# Designing a minibinder for a tyrosine-type recombinase/integrase

The target is a tyrosine-type recombinase/integrase from Enterobacteriaceae.

Target sequence: MDVLVTSPTLNVPYEAKSKSYGDYSATEMRKLVAHFKSLSGWKKWIPLLLAYTGTRRAEIAKLKRSDVRLDDDSQRYYIMIDDTKTEAGTRQVPLSLHLLDLGFMDYVEGFSADDSLFPELTNFNQITHFFHDVRETLEIPYLNDYGARRIVHSLRHTFITEARKTNELTPVQKVVGHEHSGEGQTQRYTHKFTVTNLLPVVDGICWD

Starting binder sequence: MNNFTEEEMEDYRRALAFAEANPEIEKNAPLFVEWLRDVVAGRSAKDPALFTDDEQVQYDIVFYLLWRQ

Co-folded model of the target and the binder:
């Protein structure tokens, strides 16, 4: 006897109707990041990577050890995101000094080249489930004061909003892998950003 | 690619059933619900790693509502 189909809750229609998703505040981000820092494995590193790079969860969840590389010119470690379906998705994302100071390379160096960095993660929905458990534990509401929903993808939007305070649109878009015709120009990638050129985007993000 | 684990397929079947029972979900997540129909029917469907930002937001909405159940 299954009554789930016939008993919608009052919150399902309201939350499904929200027209937008929103950012986390700086205070909320500090709480989230402090909590993730206390954990281990993918429960620590996937959320921290999302918060400090603004990348997509699938891009991070698929990382192998061999995708973390050293750029000779900048001497900065970066992740190589290799999306075989689009050129905009294929990019080098520098690891911020904050991530490096937290010991991310110590974590990475525990793996062999062909290993997944997140071997215990078998289903991307585990990330969503875990994230909402954490958000509820930290008493961060699903809706902000404007009725905009906060979801895993909000970490990416919060990163973009913060990075844009001190960086031009194009370098931020390159880091997050966002194709944008902004300002009405259809400029196809007329220049390539180096890891060095992207350091200000990632290093300027601080959630302490 | 349609190489989802059985655990993933069970999640997608549950998500589709939930959306069909609650029409407001599809109204607010139409791209993802259509994707779920393709996956559950065994049709070719976009790899989730290639979701647009809109598709990823809709994914997140549906799985939040399931989590809350």
């Amino acid at each position: 006897m299954d009554v789930l189909v016939t008993s919608p809750t009052l919150n399902v229609p309201y939350e499904a109707k929200s027209k937008s998703y929103g950012d986390y505040s700086a205070t909320e981000m500090r709480k989230l990041v402090a909590h993730f820092k206390s954990l281990s494995g993918w429960k620590k590193w996937i959320p921290l990577l999302l918060a400090y790079t603004g990348t997509r969860r699938a891009e991070i969840a698929k990382l192998k050890r061999s995708d973390v590389r050293l750029d000779d010119d900048s001497q900065r470690y970066y992740i190589m995101i290799d999306d075989t379906k689009t050129e905009a998705g294929t990019r080098q994302v520098p690891l911020s000094l904050h991530l490096l100071d937290l010991g991310f390379m110590d974590y990475v160096e525990g793996f062999s080249a062909d290993d997944s960095l997140f071997p215990e993660l078998t289903n991307f929905n585990q990330i969503t489930h875990f994230f909402h458990d954490v958000r509820e534990t930290l008493e961060i509401p699903y809706l902000n004061d404007y009725g905009a929903r906060r979801i895993v993808h909000s970490l990416r939007h919060t990163f973009i909003t913060e990075a844009r305070k001190t960086n031009e649109l194009t370098p931020v878009q390159k880091v997050v892998g966002h194709e944008h015709s902004g300002e009405g120009q259809t400029q196809r990638y007329t220049h390539k950003f180096t890891v060095t050129n992207l350091l200000p985007v990632v290093d300027g993000i601080c959630w302490d | 690619m349609n190489n989802f684990t059985e655990e993933e397929m069970e999640d997608y079947r549950r998500a589709l059933a939930f959306a069909e029972a609650n029409p407001e979900i599809e109204k607010n997540a139409p791209l993802f619900v259509e994707w779920l129909r393709d996956v559950v029917a065994g049709r070719s469907a976009k790899d989730p790693a290639l979701f647009t930002d809109d598709e990823q937001v809709q994914y997140d909405i549906v799985f939040y509502l399931l989590w809350r159940q």

Every structure and binding outcome here is a prediction from a computed interface, not a measurement.

## Helix 4 and the target's arginines

Would swapping the binder's D11->H, D53->N and L65->Y make a stronger or a weaker candidate? Much weaker, the prediction says. In helix 4, D53 forms salt bridges with target R56 and R156, whereas neutral N53 offers only hydrogen bonds. Losing that charge is a plausible cost, but H11 also gives up a hydrogen bond to target N123, and the binder shifts. The starting design remains the reference, the best so far.

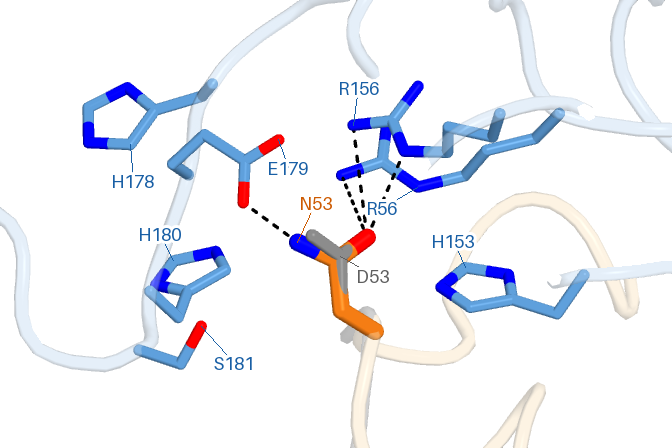
D53->N near target R56, H153 and R156, with the old side chain gray, the new one orange and target residues blue. In every panel, a dashed line is a polar contact in that particular model; some don't hold up in repeat predictions, and the text doesn't count them.

After W35->Y and Y59->F, is the binder predicted to attach better? Yes, and both swaps enter the reference. F59 loses tyrosine's hydrogen bond to the backbone of target N125 but rests against target R57, F124 and N125. Y35, in helix 3, just grazes target F124. Closer aromatic packing may help, although the whole binder also moves.

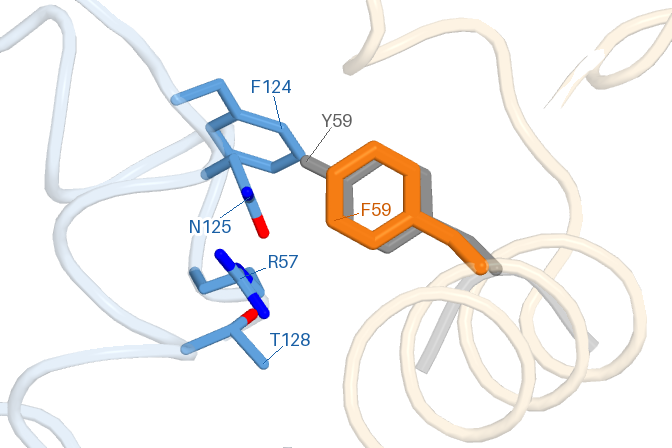
Y59->F beside target R57, F124 and N125.

Is the variant with R14->L, F63->Y and W67->E a stronger binder? No, it is predicted to be far weaker, and is dropped. No reliable bound arrangement emerges, so its contacts are unknown. W67 ordinarily lies against target H129, H132 and E136 and hydrogen-bonds to D133. Glutamate might be repelled by those acids, but this trial cannot single it out.

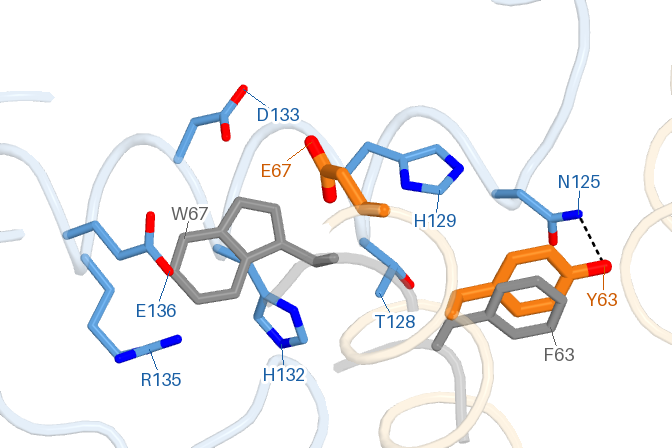
W67->E and F63->Y with target N125, H129, H132, D133 and E136.

Does the variant with Y35->W, Q56->M and F59->Y outperform the reference? No, they perform alike in the model, so the reference stays. M56 touches target R57, F124 and H153 just as glutamine does, and Y59 trades contact with target R57 for a hydrogen bond to N125. Reversing the earlier gain's swaps costs nothing evident alongside M56, so F59 hardly seems essential.

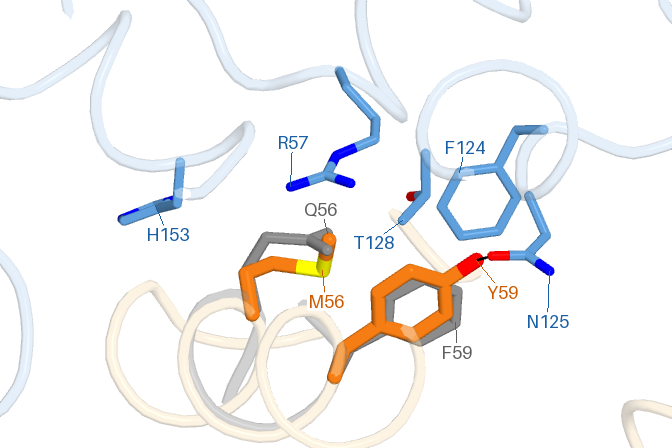
F59->Y and Q56->M near target R57, F124, N125 and H153.

## The binder's loops and N-terminus

What is the predicted effect of D11->N, R13->F and A49->D on binding? Strongly negative, so none is kept. Loop residue 49 goes from brushing target A58 and K62 to forming a salt bridge with K62. In helix 1, N11 loses a faint contact with target H129, and position 13 stays off the target. These contacts do not explain the drop.

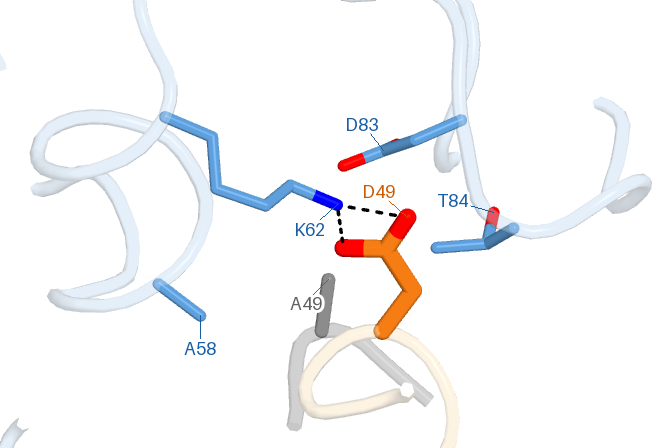
A49->D beside target A58 and K62.

With R13->M, A49->I and L65->F, does predicted binding drop? Yes, and the reference stands. The larger I49 leans on target A58 and E59, while F65 keeps leucine's contact with target V12 but loses L10. The binder shifts, and its N22 leaves target Y14. Extra bulk may disturb the fit, though no single swap can be blamed.

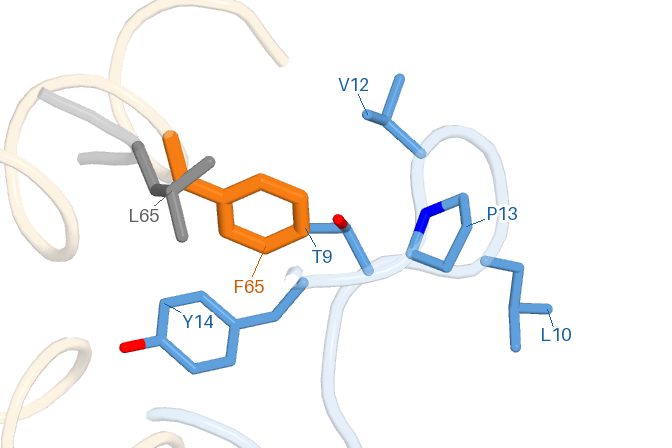
L65->F near target L10, V12 and Y14.

Would N2->E, N3->K and N28->R make a stronger or a weaker candidate? Stronger, by prediction, and all three join the reference. None of the asparagines holds the target steadily. Now E2 lies against target N123 and hydrogen-bonds to the backbone of F124, while the backbone of K3 bonds to target T122 and N123. R28, in helix 2, only skims target K17. Fastening the N-terminus is the likeliest benefit.

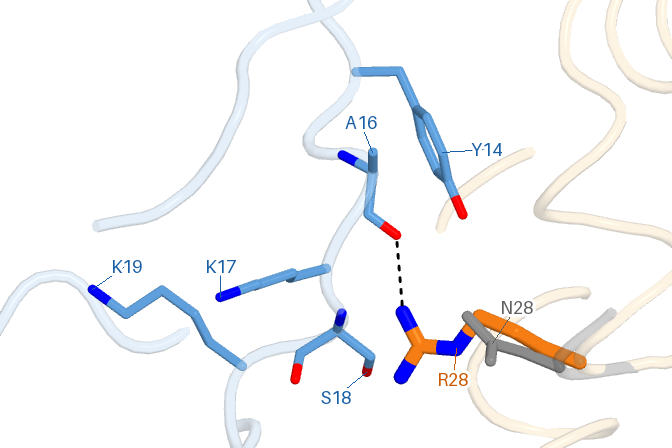
N28->R near target K17 and S18.

Does the binder attach better after Q56->M, V57->L and L65->V? No, less well in the model, so these are set aside. V57 nestles among target Y21, I151 and H153, but L57 reaches only Y21. Binder M56 and D60 also lose contacts with target H153, which V65's new contact with target V12 apparently cannot offset. Since M56 appeared earlier in a neutral trial, leucine's shape is a reasonable suspect.

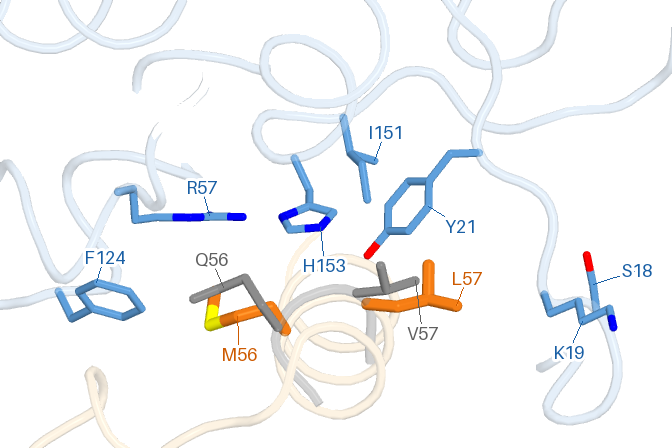
V57->L and Q56->M among target Y21, R57, I151 and H153.

Is the variant with E2->T, F18->L and P48->L a stronger binder? No, it is predicted to be weaker, and the reference is unchanged. T2 lets go of target N123 and F124, and binder K3 loses its backbone bonds as the binder shifts. L18 loses phenylalanine's contact with target L10, while L48 still meets target F124. The released N-terminus could account for the decline, as could the smaller residue at 18.

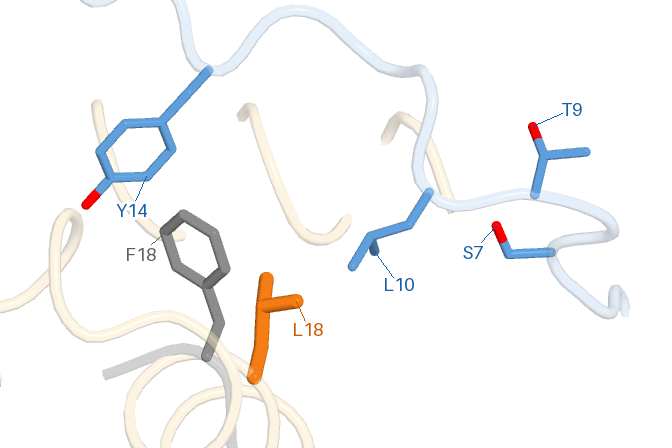
F18->L near target L10 and Y14.

## The C-terminal end of helix 4

Does the variant with E7->K, F63->M and W67->Y outperform the reference? No, their predicted binding is similar, and the swaps are not kept. Position 7 stays clear of the target, and M63 takes over the contact with target N125. Y67 retains target H129 and the hydrogen bond to D133 but loses H132 and E136. New bonds from binder Y64 and R68 to target R135 and E136, respectively, may compensate.

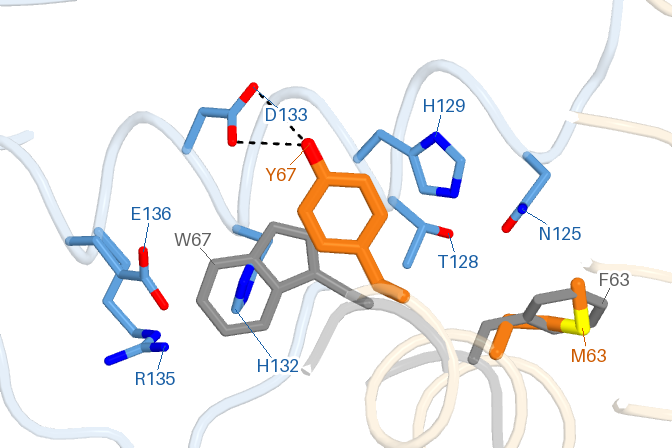
W67->Y and F63->M near target N125, H129 and D133.

What do Q56->N and W67->Y do to predicted binding? Little, so the reference remains. The shorter N56 loses target F124 but keeps H153 and bonds to R57 through backbone. Y67 now hydrogen-bonds to target N125 instead of D133 and lies along T128, H129 and H132, suggesting this surface accepts a polar ring in more than one position.

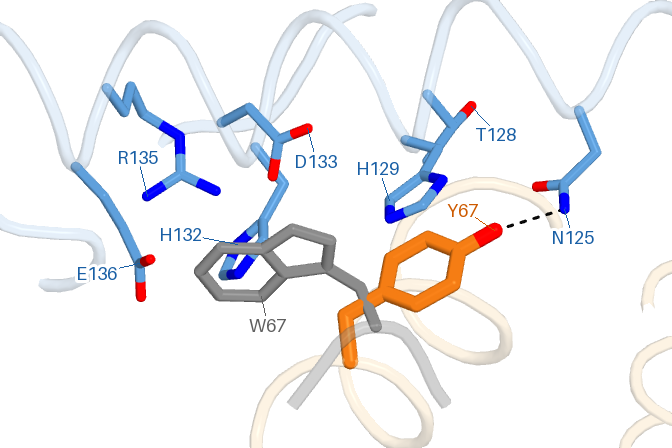
W67->Y with target N125, T128, H129 and H132.

With S44->P and W67->Y, does predicted binding drop? No, it holds steady, and the reference is retained. Loop position 44 has no lasting target contact either way. Y67 again trades target D133 and E136 for N125 and T128, strengthening the inference that tyrosine can stand in for tryptophan.

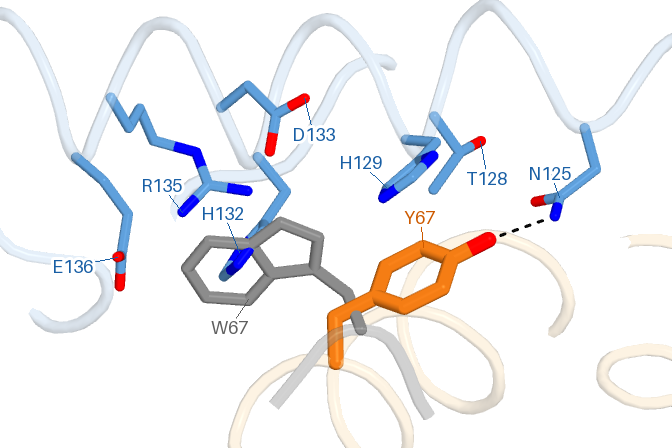
W67->Y near target N125, T128, H132 and D133.

Would A21->Y, R28->L and W67->K make a stronger or a weaker candidate? Far weaker, according to the model, and it is discarded. K67 makes a salt bridge with target D133 but abandons H129, H132 and E136. Y21 stays off the target, and L28 grazes target R149 instead of K17. The binder shifts and its N-terminus loses contacts. One charge pair may be a poor substitute for a broad ring, though the other swaps could contribute.

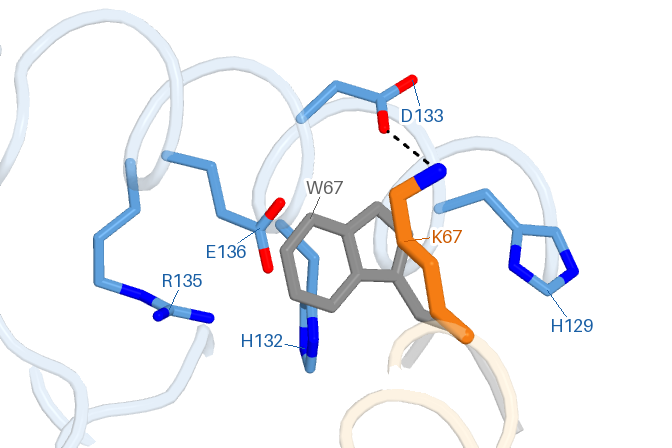
W67->K near target H129, H132, D133 and E136.

After Y12->H, F63->M and W67->Y, is the binder predicted to attach better? Yes, and this becomes the reference. H12 only brushes target N125, where tyrosine bonds to the backbone. M63 rests on target N125, Y67 holds H129 and D133, and binder Y64 gains hydrogen bonds to target R135 and E136. M63 and Y67 were neutral alongside E7->K, so having H12 or keeping E7 may matter, but the contacts do not show why.

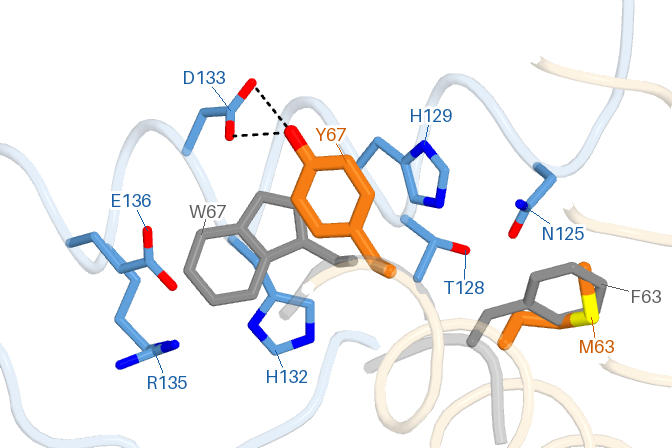
W67->Y and F63->M with target N125, H129, D133, R135 and E136.

Is the variant with E2->N, V57->I and M63->Q a stronger binder? No, it is predicted to be much weaker, so the reference stays. I57 adds target I151 to valine's contacts, and Q63 adds target T128. However, N2 loses target N123 and F124, binder K3 loses its backbone bonds, and the binder shifts. As with T2, a detached N-terminus is a likely contributor.

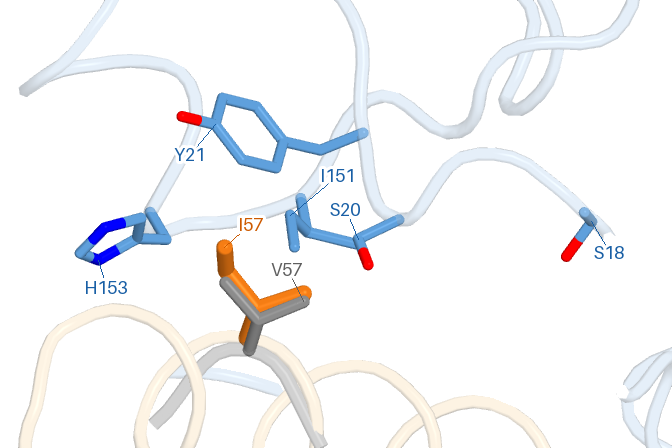
V57->I among target Y21, I151 and H153.

## The whole interface

The best design carries N2->E, N3->K, Y12->H, N28->R, W35->Y, Y59->F, F63->M and W67->Y. Its interface is modelled with confidence, and it is predicted to bind far better than the starting design.

Final binder sequence: MEKFTEEEMEDHRRALAFAEANPEIEKRAPLFVEYLRDVVAGRSAKDPALFTDDEQVQFDIVMYLLYRQ

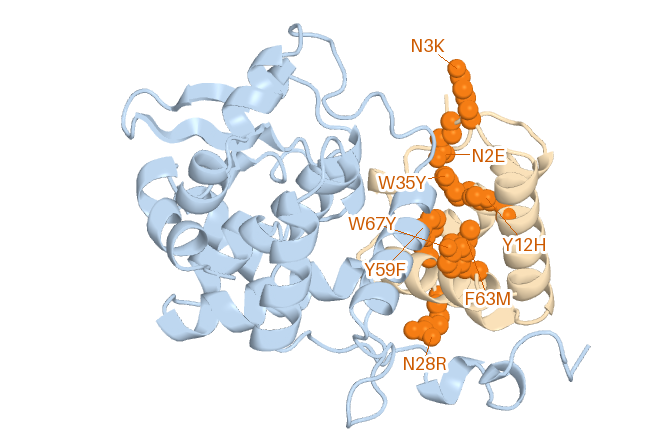
The final complex, with the target pale blue, the binder pale orange and the changed side chains as orange spheres.

## What this target wants

The predictions favor a binder whose helix 4 carries the interface, with acids at 53 and 60 facing target R56, R156 and R57. They favor a compact valine at 57 against target Y21 and H153, an aromatic at 59 beside target F124, and phenylalanine or methionine at 63 against target N125. Tyrosine at 64 and tyrosine or tryptophan at 67 suit the target surface from H129 to E136. At the N-terminus, they favor E2 and K3 holding target T122 to F124.

They argue against neutralizing binder D53, placing a charged residue at 67, enlarging positions 49 or 57, or replacing D11, L65 or E2. Each warning comes from swaps made in combination, so each is an inference. An added salt bridge alone does not assure better predicted binding.